Substitutions in a nanobody against a Bacteroidota nucleotidyl transferase domain protein

The surface covered by the binder was largely helical, with exposed aromatic and aliphatic side chains set among acidic and basic ones. It belonged to a polymerase nucleotidyl transferase domain-containing protein from Bacteroidota, and the sequence used may be a single domain of that protein. All structures were predicted, and every effect on binding was computed from them rather than measured.

Target sequence: MKLNKPQIIDKIIKFFQKDGRIAKAWIFGSFARGDYNNYSDIDLMVKYNNPEKVSLFDFAEIAYLLEQKIKIKVDLVEEGYIKPFAWETAKNDIKLIYG

Starting nanobody (VHH), numbered sequentially along its 126 residues: QVQLVESGGGSVQAGGSLRLSCAASGNTSNIFLRGWFRQAPGKEREGVAALIVPFGATYYADSVKGRFTVSLDNAKNTVYLQMNSLKPEDTALYYCAAGEVIDEDEDGDPELEDYWGQGTQVTVSA

A model of the two together, with the target as the first chain:
Amino acid sequence: MKLNKPQIIDKIIKFFQKDGRIAKAWIFGSFARGDYNNYSDIDLMVKYNNPEKVSLFDFAEIAYLLEQKIKIKVDLVEEGYIKPFAWETAKNDIKLIYG
Amino acid sequence: QVQLVESGGGSVQAGGSLRLSCAASGNTSNIFLRGWFRQAPGKEREGVAALIVPFGATYYADSVKGRFTVSLDNAKNTVYLQMNSLKPEDTALYYCAAGEVIDEDEDGDPELEDYWGQGTQVTVSA
């Protein structure tokens, strides 16, 4: 069974809207390209509204609560913190979904 | 109501190890997040380690990765922070913290509450 990409993106957008900590979000990787399966993680890059006020607990909360809402594991990374070797792939498929 | 009590702080020389404990009491059935913060003199409080209770996922500050390990003993309702290869820069007041889902709104979105311990001092001498 293939995951419903538009429905999942809508859930992500609604979660970020209500949560309030995220200014912008992008998908990348297999989910962005459309070659994901039922076991794929969702790669998300985020920009925070107030990055100076974001703690490790805020990060963990967002990741956990989002995973509970969409029922899919989320690989969450802050803008500018994607490692260079991972960025070589991500730069070709990244897509803004929020903000 | 959840109460958190830290223990295990102390003084150690650089290169040494300490293990902090955070015992939780009260109704902890809805605690989904446990972890540790620290605050050094003259600095803002920073997150050190976090653990997602249901799945065991862990997160660490870059400054402590590879040196610190957070773990949970469910039977004792206690979270540990194992601190190895300690540096003078690790000197701080260490707080444990917990996040609880206390309710859901009409859309099924969770409402959260945070709990904090009183802190335990860690001092690392050169």

In the starting model, the binder's Phe32 and Leu33 (CDR1), Phe37 (framework), Ala50, Ile52, Pro54, Phe55 and Tyr59 (CDR2), and Ala97, Pro110 and Leu112 (CDR3) lay against the target's stretch from Ser55 to Leu65. CDR3 also carried Asp105, Asp107 and Asp109, which formed salt bridges with the target's Lys18, with Asp109 reaching Lys69 as well. Each step was made on the current lead, meaning the best design up to that point, and compared with it.

Step 1 changed Gly99 to Arg in CDR3, and predicted binding to the target went up sharply. Glycine had only grazed the target's Phe57. Arginine lay against that ring and formed salt bridges with the target's Asp58 and Glu61. Its long aliphatic stem and positive tip suited an aromatic residue flanked by acids, which apparently outweighed its proximity to the target's positive Arg21. The binder's Asp114 also ceased to sit near the like-charged Glu61, while Asp105 lost its bridge to Lys18. The variant became the current lead.

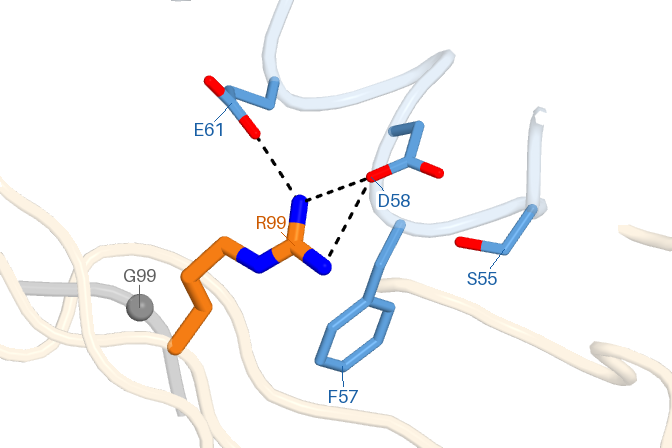
Gly99 to Arg beside the target's Ser55, Phe57, Asp58 and Glu61, with the old residue in gray, the new one in orange and target residues in blue. The close-ups each come from a single predicted structure, whose polar contacts are dashed; some don't hold up in repeat predictions, and the text doesn't count them.

Step 2 evaluated Ala97 to Ile in CDR3, and the computed call was strongly unfavorable. Both residues touched the target's Phe57, but with isoleucine present the binder's Arg99 lost its contacts with Phe57 and Asp58 and moved away from Arg21. The bulkier side chain may have crowded the space around the ring and displaced the arginine. Ala97 stayed.

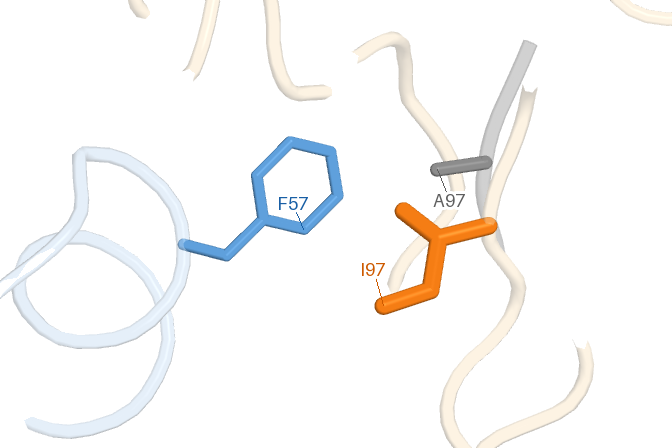
Ala97 to Ile next to the target's Phe57.

Step 3 combined Arg34 to Asn in CDR1 with Pro110 to Val in CDR3, and under this pair modelled binding was worse. Position 34 remained at the fringe of the target's Phe57, valine met the target's Leu65 as proline had, and the binder's Asp107 gained a backbone hydrogen bond to the target's Lys69. These contacts did not explain the decline, and neither substitution was kept.

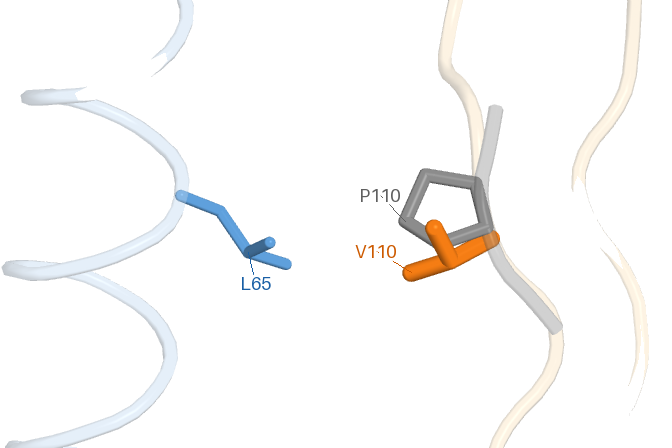
Pro110 to Val next to the target's Leu65.

Step 4 introduced Leu33 to Met in CDR1, Pro54 to Ser in CDR2 and Ala98 to Ile in CDR3, a set predicted to enhance affinity over the current lead. Methionine kept leucine's contacts with the target's Phe57, Ala60 and Glu61. Serine replaced proline's nonpolar contact with the target's Tyr64 by a hydrogen bond, and position 98 still only brushed Phe57.

Elsewhere on the binder, Phe32 reached the target's Leu65, Arg99 gained a hydrogen bond to the backbone of Phe57, and Asp105 recovered its bridge to Lys18, although Tyr59 left the target's Leu56. A flexible methionine and a new polar partner for the tyrosine could both have helped, but the credit could not be divided. All three were carried forward.

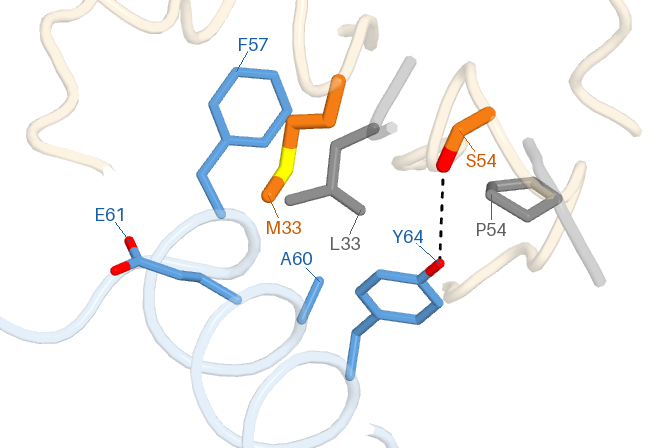
Leu33 to Met and Pro54 to Ser with the target's Phe57, Ala60, Glu61 and Tyr64.

Once Arg99 to Tyr was introduced in step 5, the predicted interaction weakened greatly. Arginine had engaged the target's Phe57, Asp58 and Glu61, whereas the tyrosine variant could not be placed reliably on the target, so its contacts were unknown. Removing the positive charge beside those acids was a plausible cause. Arg99 was retained.

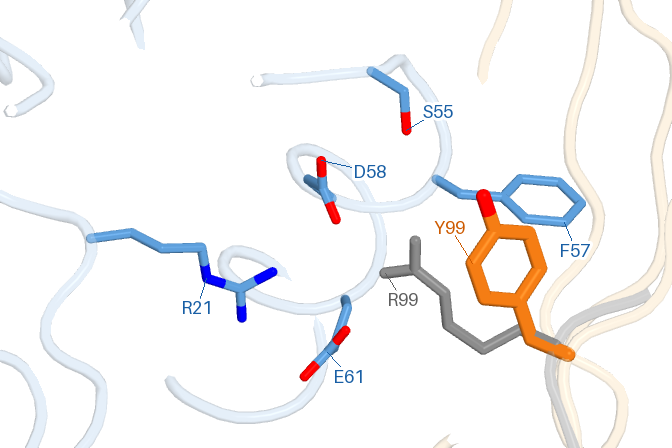
Arg99 to Tyr, laid onto the earlier design's pose, with the target's Arg21, Ser55, Phe57, Asp58 and Glu61.

In step 6 the change was Met33 to Asn, and the computed outcome was a steep decline. Asparagine still touched the target's Phe57 but no longer reached Ala60 or Glu61. It formed a hydrogen bond to the Phe57 backbone while the binder's Arg99 lost its own, and the binder's Ile52 picked up Ala60. A short polar amide seemed a poor replacement for a nonpolar chain in this spot, and the lead was unchanged.

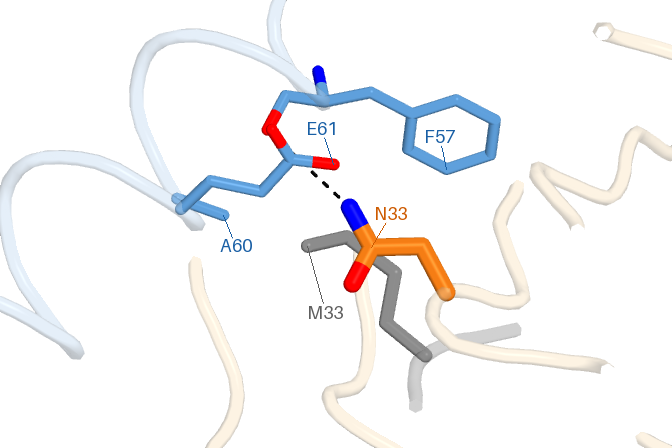
Met33 to Asn with the target's Phe57, Ala60 and Glu61.

When Met33 was changed to His in step 7, predicted binding went down a long way. Histidine kept methionine's contacts with the target's Phe57, Ala60 and Glu61, so reach alone was not the explanation. Like asparagine, it bonded to the Phe57 backbone while the binder's Arg99 let go, and Asp109 also stopped packing against the target's Lys18. The two results suggested that a polar residue at 33 competed with the arginine and sat poorly on this nonpolar patch. Met33 stayed.

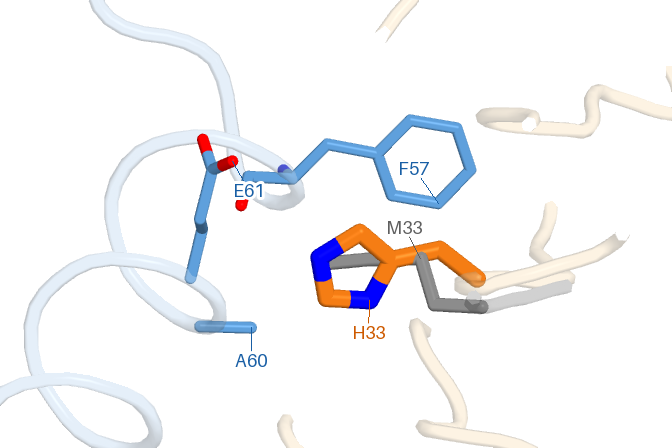
Met33 to His with the target's Phe57, Ala60 and Glu61.

Step 8 evaluated Ala97 to Val, and the computed call was neutral. Valine rested against the target's Phe57 as alanine had, with no other contact altered. Since isoleucine is only one carbon larger, the site appeared to have a little spare room and a sharp limit. The current lead kept alanine.

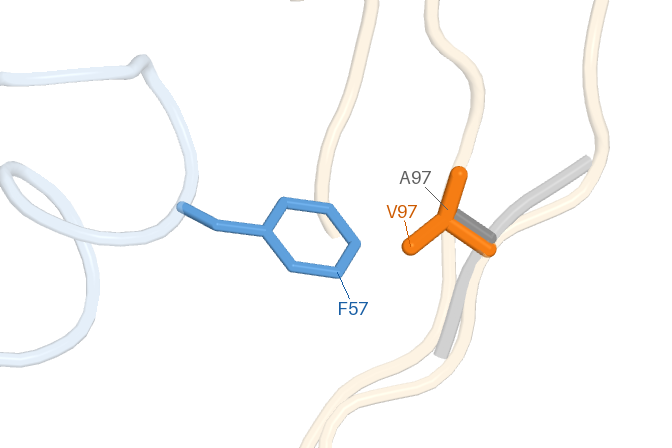
Ala97 to Val next to the target's Phe57.

Under Ile52 to Lys in CDR2 and Leu112 to Gly in CDR3, made together in step 9, modelled binding was much worse. Lysine still lay against the target's Tyr64, but glycine gave up the contact that leucine was by then making with the target's Glu61. The binder also lost the Phe32 contact with Leu65, the Arg99 backbone bond to Phe57 and the packing of Asp109 against Lys18. Either a charge among nonpolar neighbours or a gap in CDR3 could have loosened the fit. Both substitutions were dropped.

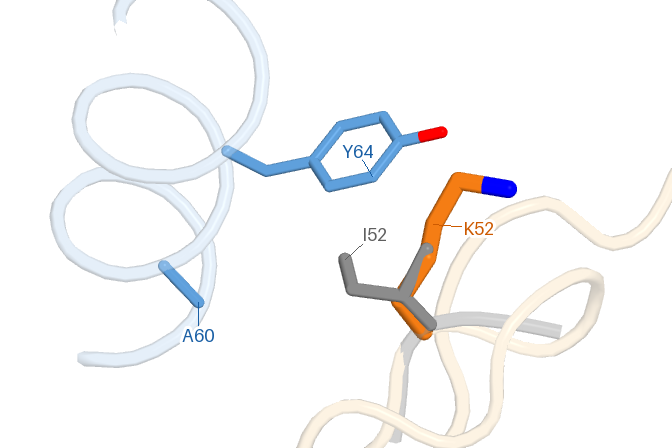
Ile52 to Lys with the target's Ala60 and Tyr64.

Step 10 made Phe32 to Asp, Ala50 to Ile and Ile52 to Phe, which together were predicted to reduce affinity greatly. Phe32 had covered the target's Glu61, Tyr64 and Leu65, whereas aspartate merely put a negative charge near Glu61. The larger CDR2 residues touched more of the target, with Ile50 adding Ala60 and Phe52 adding Ala60 and Glu61. The binder's Phe37, Ala57 and Asp114 also gained contacts.

However, the binder's Met33 left Ala60, and the hydrogen bonds from Ser54 to Tyr64 and from Arg99 to Phe57 disappeared. Charge repulsion and crowding were both possible causes, and the added contacts evidently did not compensate. The set was discarded.

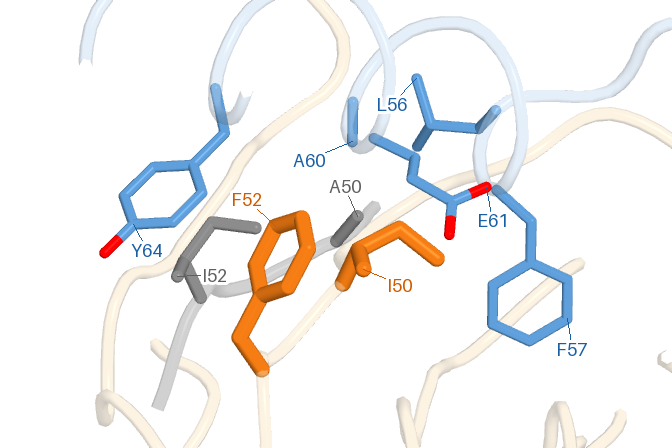
Ala50 to Ile and Ile52 to Phe with the target's Leu56, Phe57, Ala60, Glu61 and Tyr64.

Once Phe55 to Ser and Tyr59 to Phe were introduced into CDR2 in step 11, the predicted interaction strengthened. The binder's new Ser55 largely gave up the old contact with the target's Tyr64. The binder's Phe59 kept tyrosine's contacts with the target's Phe59 and Ala60 and regained Leu56. Removing the hydroxyl may have let the ring settle into this nonpolar cluster, although the two substitutions were not separated. Both entered the current lead.

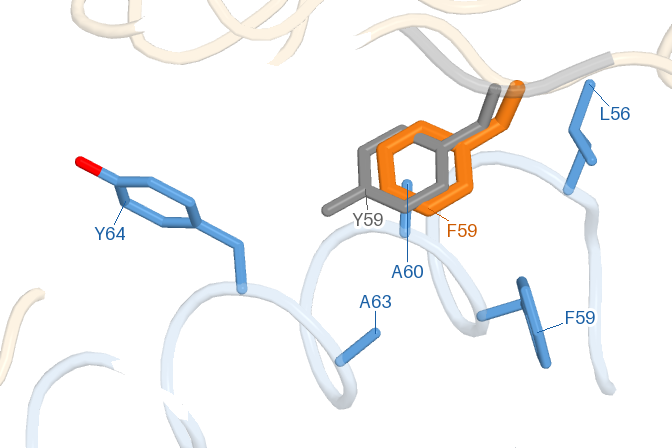
The binder's Tyr59 to Phe with the target's Leu56, Phe59, Ala60, Ala63 and Tyr64.

In step 12 the binder's changes were Ser55 to Tyr, Phe59 to Met and Arg99 to Trp, and the computed outcome was a large decline. No dependable complex emerged, so the new residues' contacts could not be read. The set removed both the ring beside the target's Leu56 and the charge beside Asp58 and Glu61. The latter recalled step 5, but did not single out tryptophan as the cause. Nothing was carried forward.

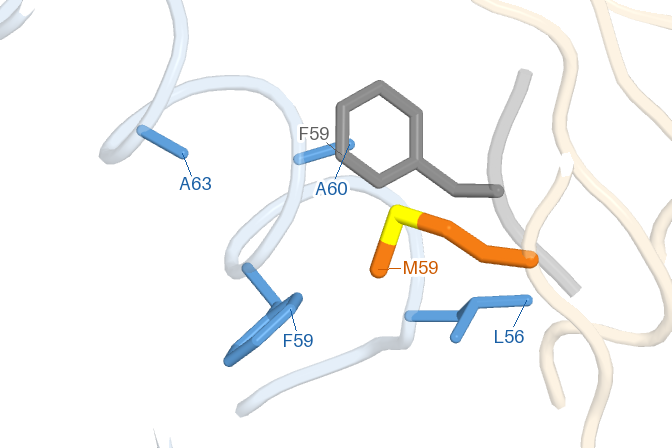
The binder's Phe59 to Met with the target's Leu56, Phe59, Ala60 and Ala63.

Step 13 changed Arg99 to Asn, and predicted binding went down. Asparagine still touched the target's Phe57 and avoided the like charge of Arg21, but it made neither the backbone hydrogen bond nor the salt bridges to Asp58 and Glu61. The binder's Phe32 also lost Glu61. A short, neutral side chain apparently could not serve the acids, so arginine remained.

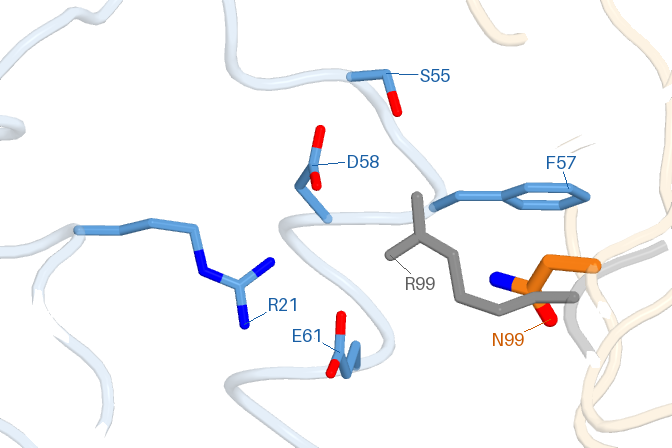
Arg99 to Asn with the target's Arg21, Ser55, Phe57, Asp58 and Glu61.

Step 14 evaluated Ala97 to Pro with Ile98 to Val, and the computed call was neutral. Proline met the target's Phe57 as alanine had, and position 98 stayed marginal to that ring. The result agreed with a tolerance for compact residues at 97. The current lead was not replaced.

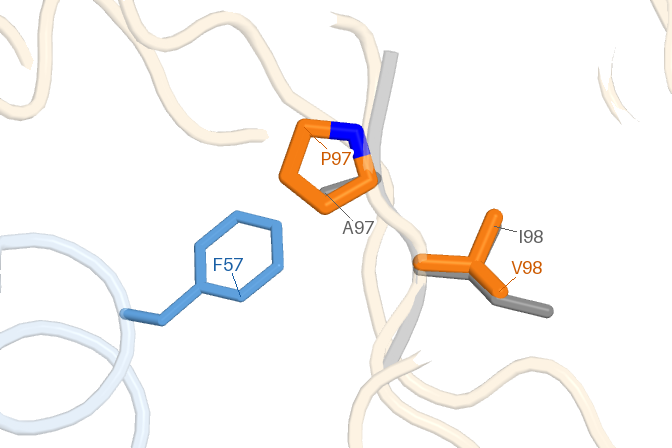
Ala97 to Pro and Ile98 to Val near the target's Phe57.

Step 15 returned to Arg99 to Tyr, now on the newer lead, and modelled binding was much worse. This time the complex could be interpreted. Tyrosine lay against the target's Phe57 and hydrogen bonded to Asp58, but arginine's salt bridges and backbone bond were gone. Because tyrosine fared worse here than asparagine had, its rigid bulk may have added to the cost of the missing charge. Arg99 stayed.

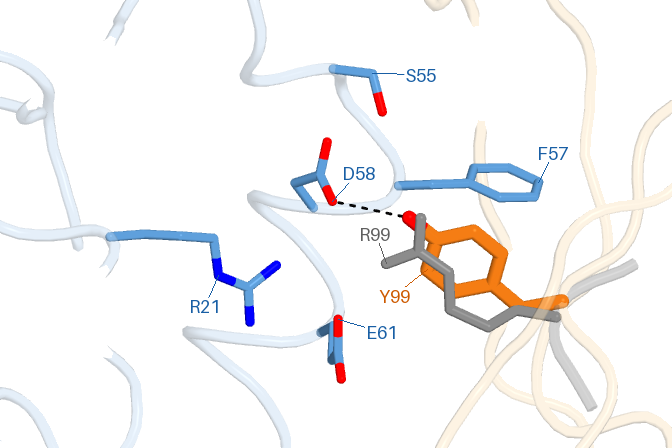
Arg99 to Tyr with the target's Arg21, Ser55, Phe57, Asp58 and Glu61.

In step 16, Phe32 to Tyr was predicted to reduce affinity relative to the current lead. Tyrosine kept the target's Glu61 but lost Tyr64 and Leu65. The binder's Met33 left Ala60, Pro110 left Leu65 and Arg99 lost its backbone bond, while the binder's Ser55 gained contact with Tyr64. The added hydroxyl probably could not be accommodated without shifting the ring and its neighbours. Phe32 was retained.

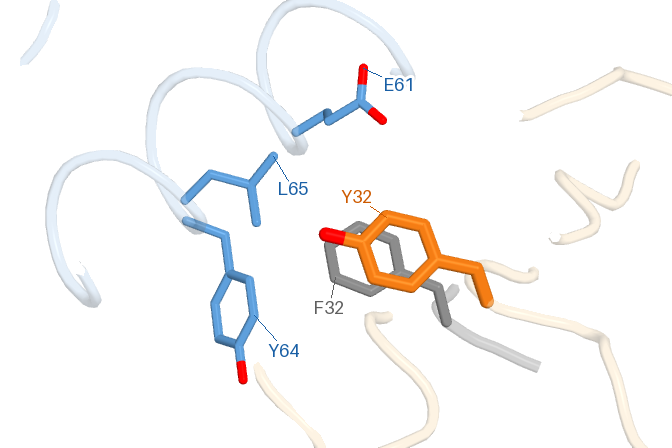
Phe32 to Tyr with the target's Glu61, Tyr64 and Leu65.

Once Leu112 to Phe was introduced in step 17, the predicted interaction persisted essentially unaltered. Phenylalanine kept leucine's contact with the target's Glu61 and added Leu65. The position seemed to have room for a ring without profiting from it, and leucine stayed.

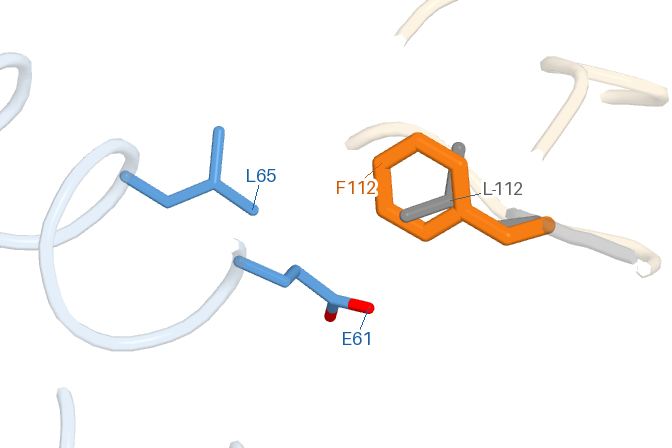
Leu112 to Phe with the target's Glu61 and Leu65.

In step 18 the changes were Asp105 to Ile, Asp109 to Gly and Pro110 to Phe, all in CDR3, and the computed outcome was a decline. None of the new residues held a consistent contact with the target. The aspartates' bridges to the target's Lys18 and Lys69 and the proline's contact with Leu65 were lost. The binder's Arg99 also lost its backbone bond, although the binder's Ser55 gained Tyr64. Reduced charge complementarity, a changed loop shape or both could have been responsible. The set was not kept.

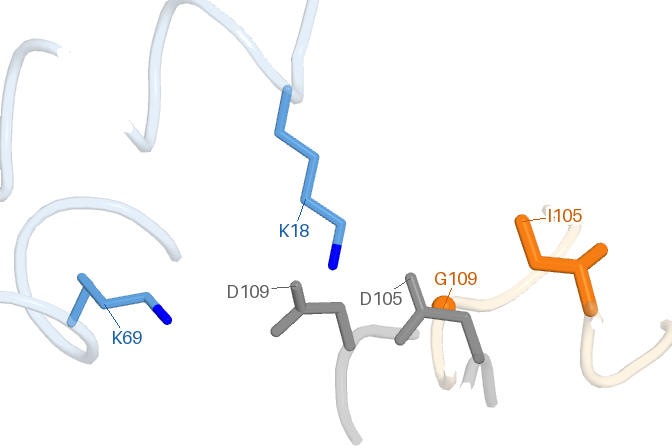
Asp109 to Gly and Asp105 to Ile near the target's Lys18 and Lys69.

Step 19 made Ala97 to Leu, Asp107 to Glu and Asp114 to Ser, and predicted binding fell steeply. Leucine still touched the target's Phe57, glutamate preserved the bridge to Lys18, and serine gave up only a glancing contact with Phe57. Elsewhere the binder's Met33 lost Ala60 and Glu61, and Phe32 lost Leu65, which Leu112 picked up. Crowding at 97 would fit the isoleucine result, but leucine was not tested alone. The current lead stood.

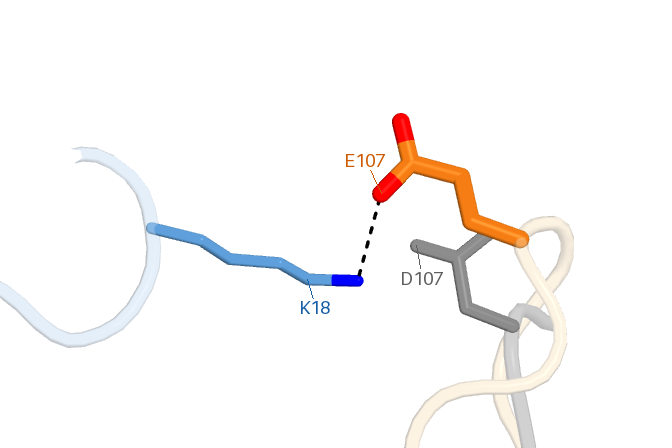
Asp107 to Glu next to the target's Lys18.

The best design overall was the one from step 11, carrying Leu33 to Met, Pro54 to Ser, Phe55 to Ser, Tyr59 to Phe, Ala98 to Ile and Gly99 to Arg. Its modelled interface was confident, and it was predicted to bind far better than the starting nanobody.

Final sequence: QVQLVESGGGSVQAGGSLRLSCAASGNTSNIFMRGWFRQAPGKEREGVAALIVSSGATFYADSVKGRFTVSLDNAKNTVYLQMNSLKPEDTALYYCAIREVIDEDEDGDPELEDYWGQGTQVTVSA

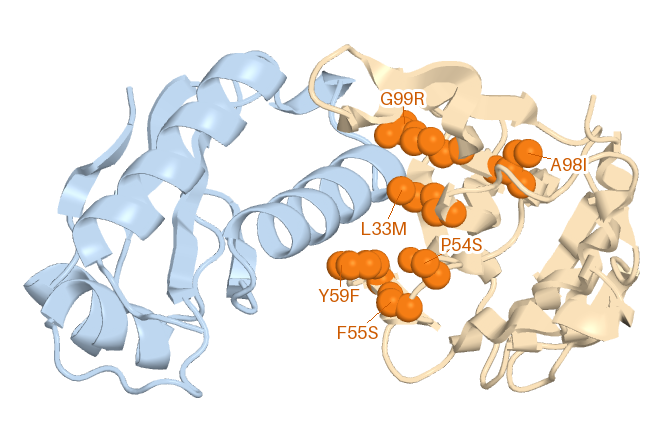
The whole final complex, with the target in pale blue, the binder in pale orange and the side chains that differ from the start as orange spheres.

For this target, the predictions favored a closely fitted nonpolar surface with complementary charges alongside it. The clearest preference was for arginine at binder position 99, lying against the target's Phe57 and pairing with Asp58 and Glu61. Around that ring they favored a nonpolar chain such as methionine at binder position 33 and a compact residue at 97, with the binder's Phe37 and Ala50 completing the contact. They also favored phenylalanine at 32, spanning the target's Glu61, Tyr64 and Leu65.

With less certainty, because the substitutions came in groups, they favored binder Phe59 against the target's Leu56, Phe59 and Ala60, and binder Ile52 and Ser54 against Tyr64, with no need for a ring at 55. The same caution applied to keeping Pro110 and the CDR3 aspartates facing the target's Lys18 and Lys69. Leucine and phenylalanine served about equally at 112.

The predictions argued against neutral replacements at 99, polar residues at 33, an added hydroxyl or probably an acid at 32, and side chains larger than valine at 97. A new hydrogen bond or extra packing was no guarantee of a predicted gain, particularly when it came at the expense of the contacts made by the binder's Phe32, Met33 and Arg99.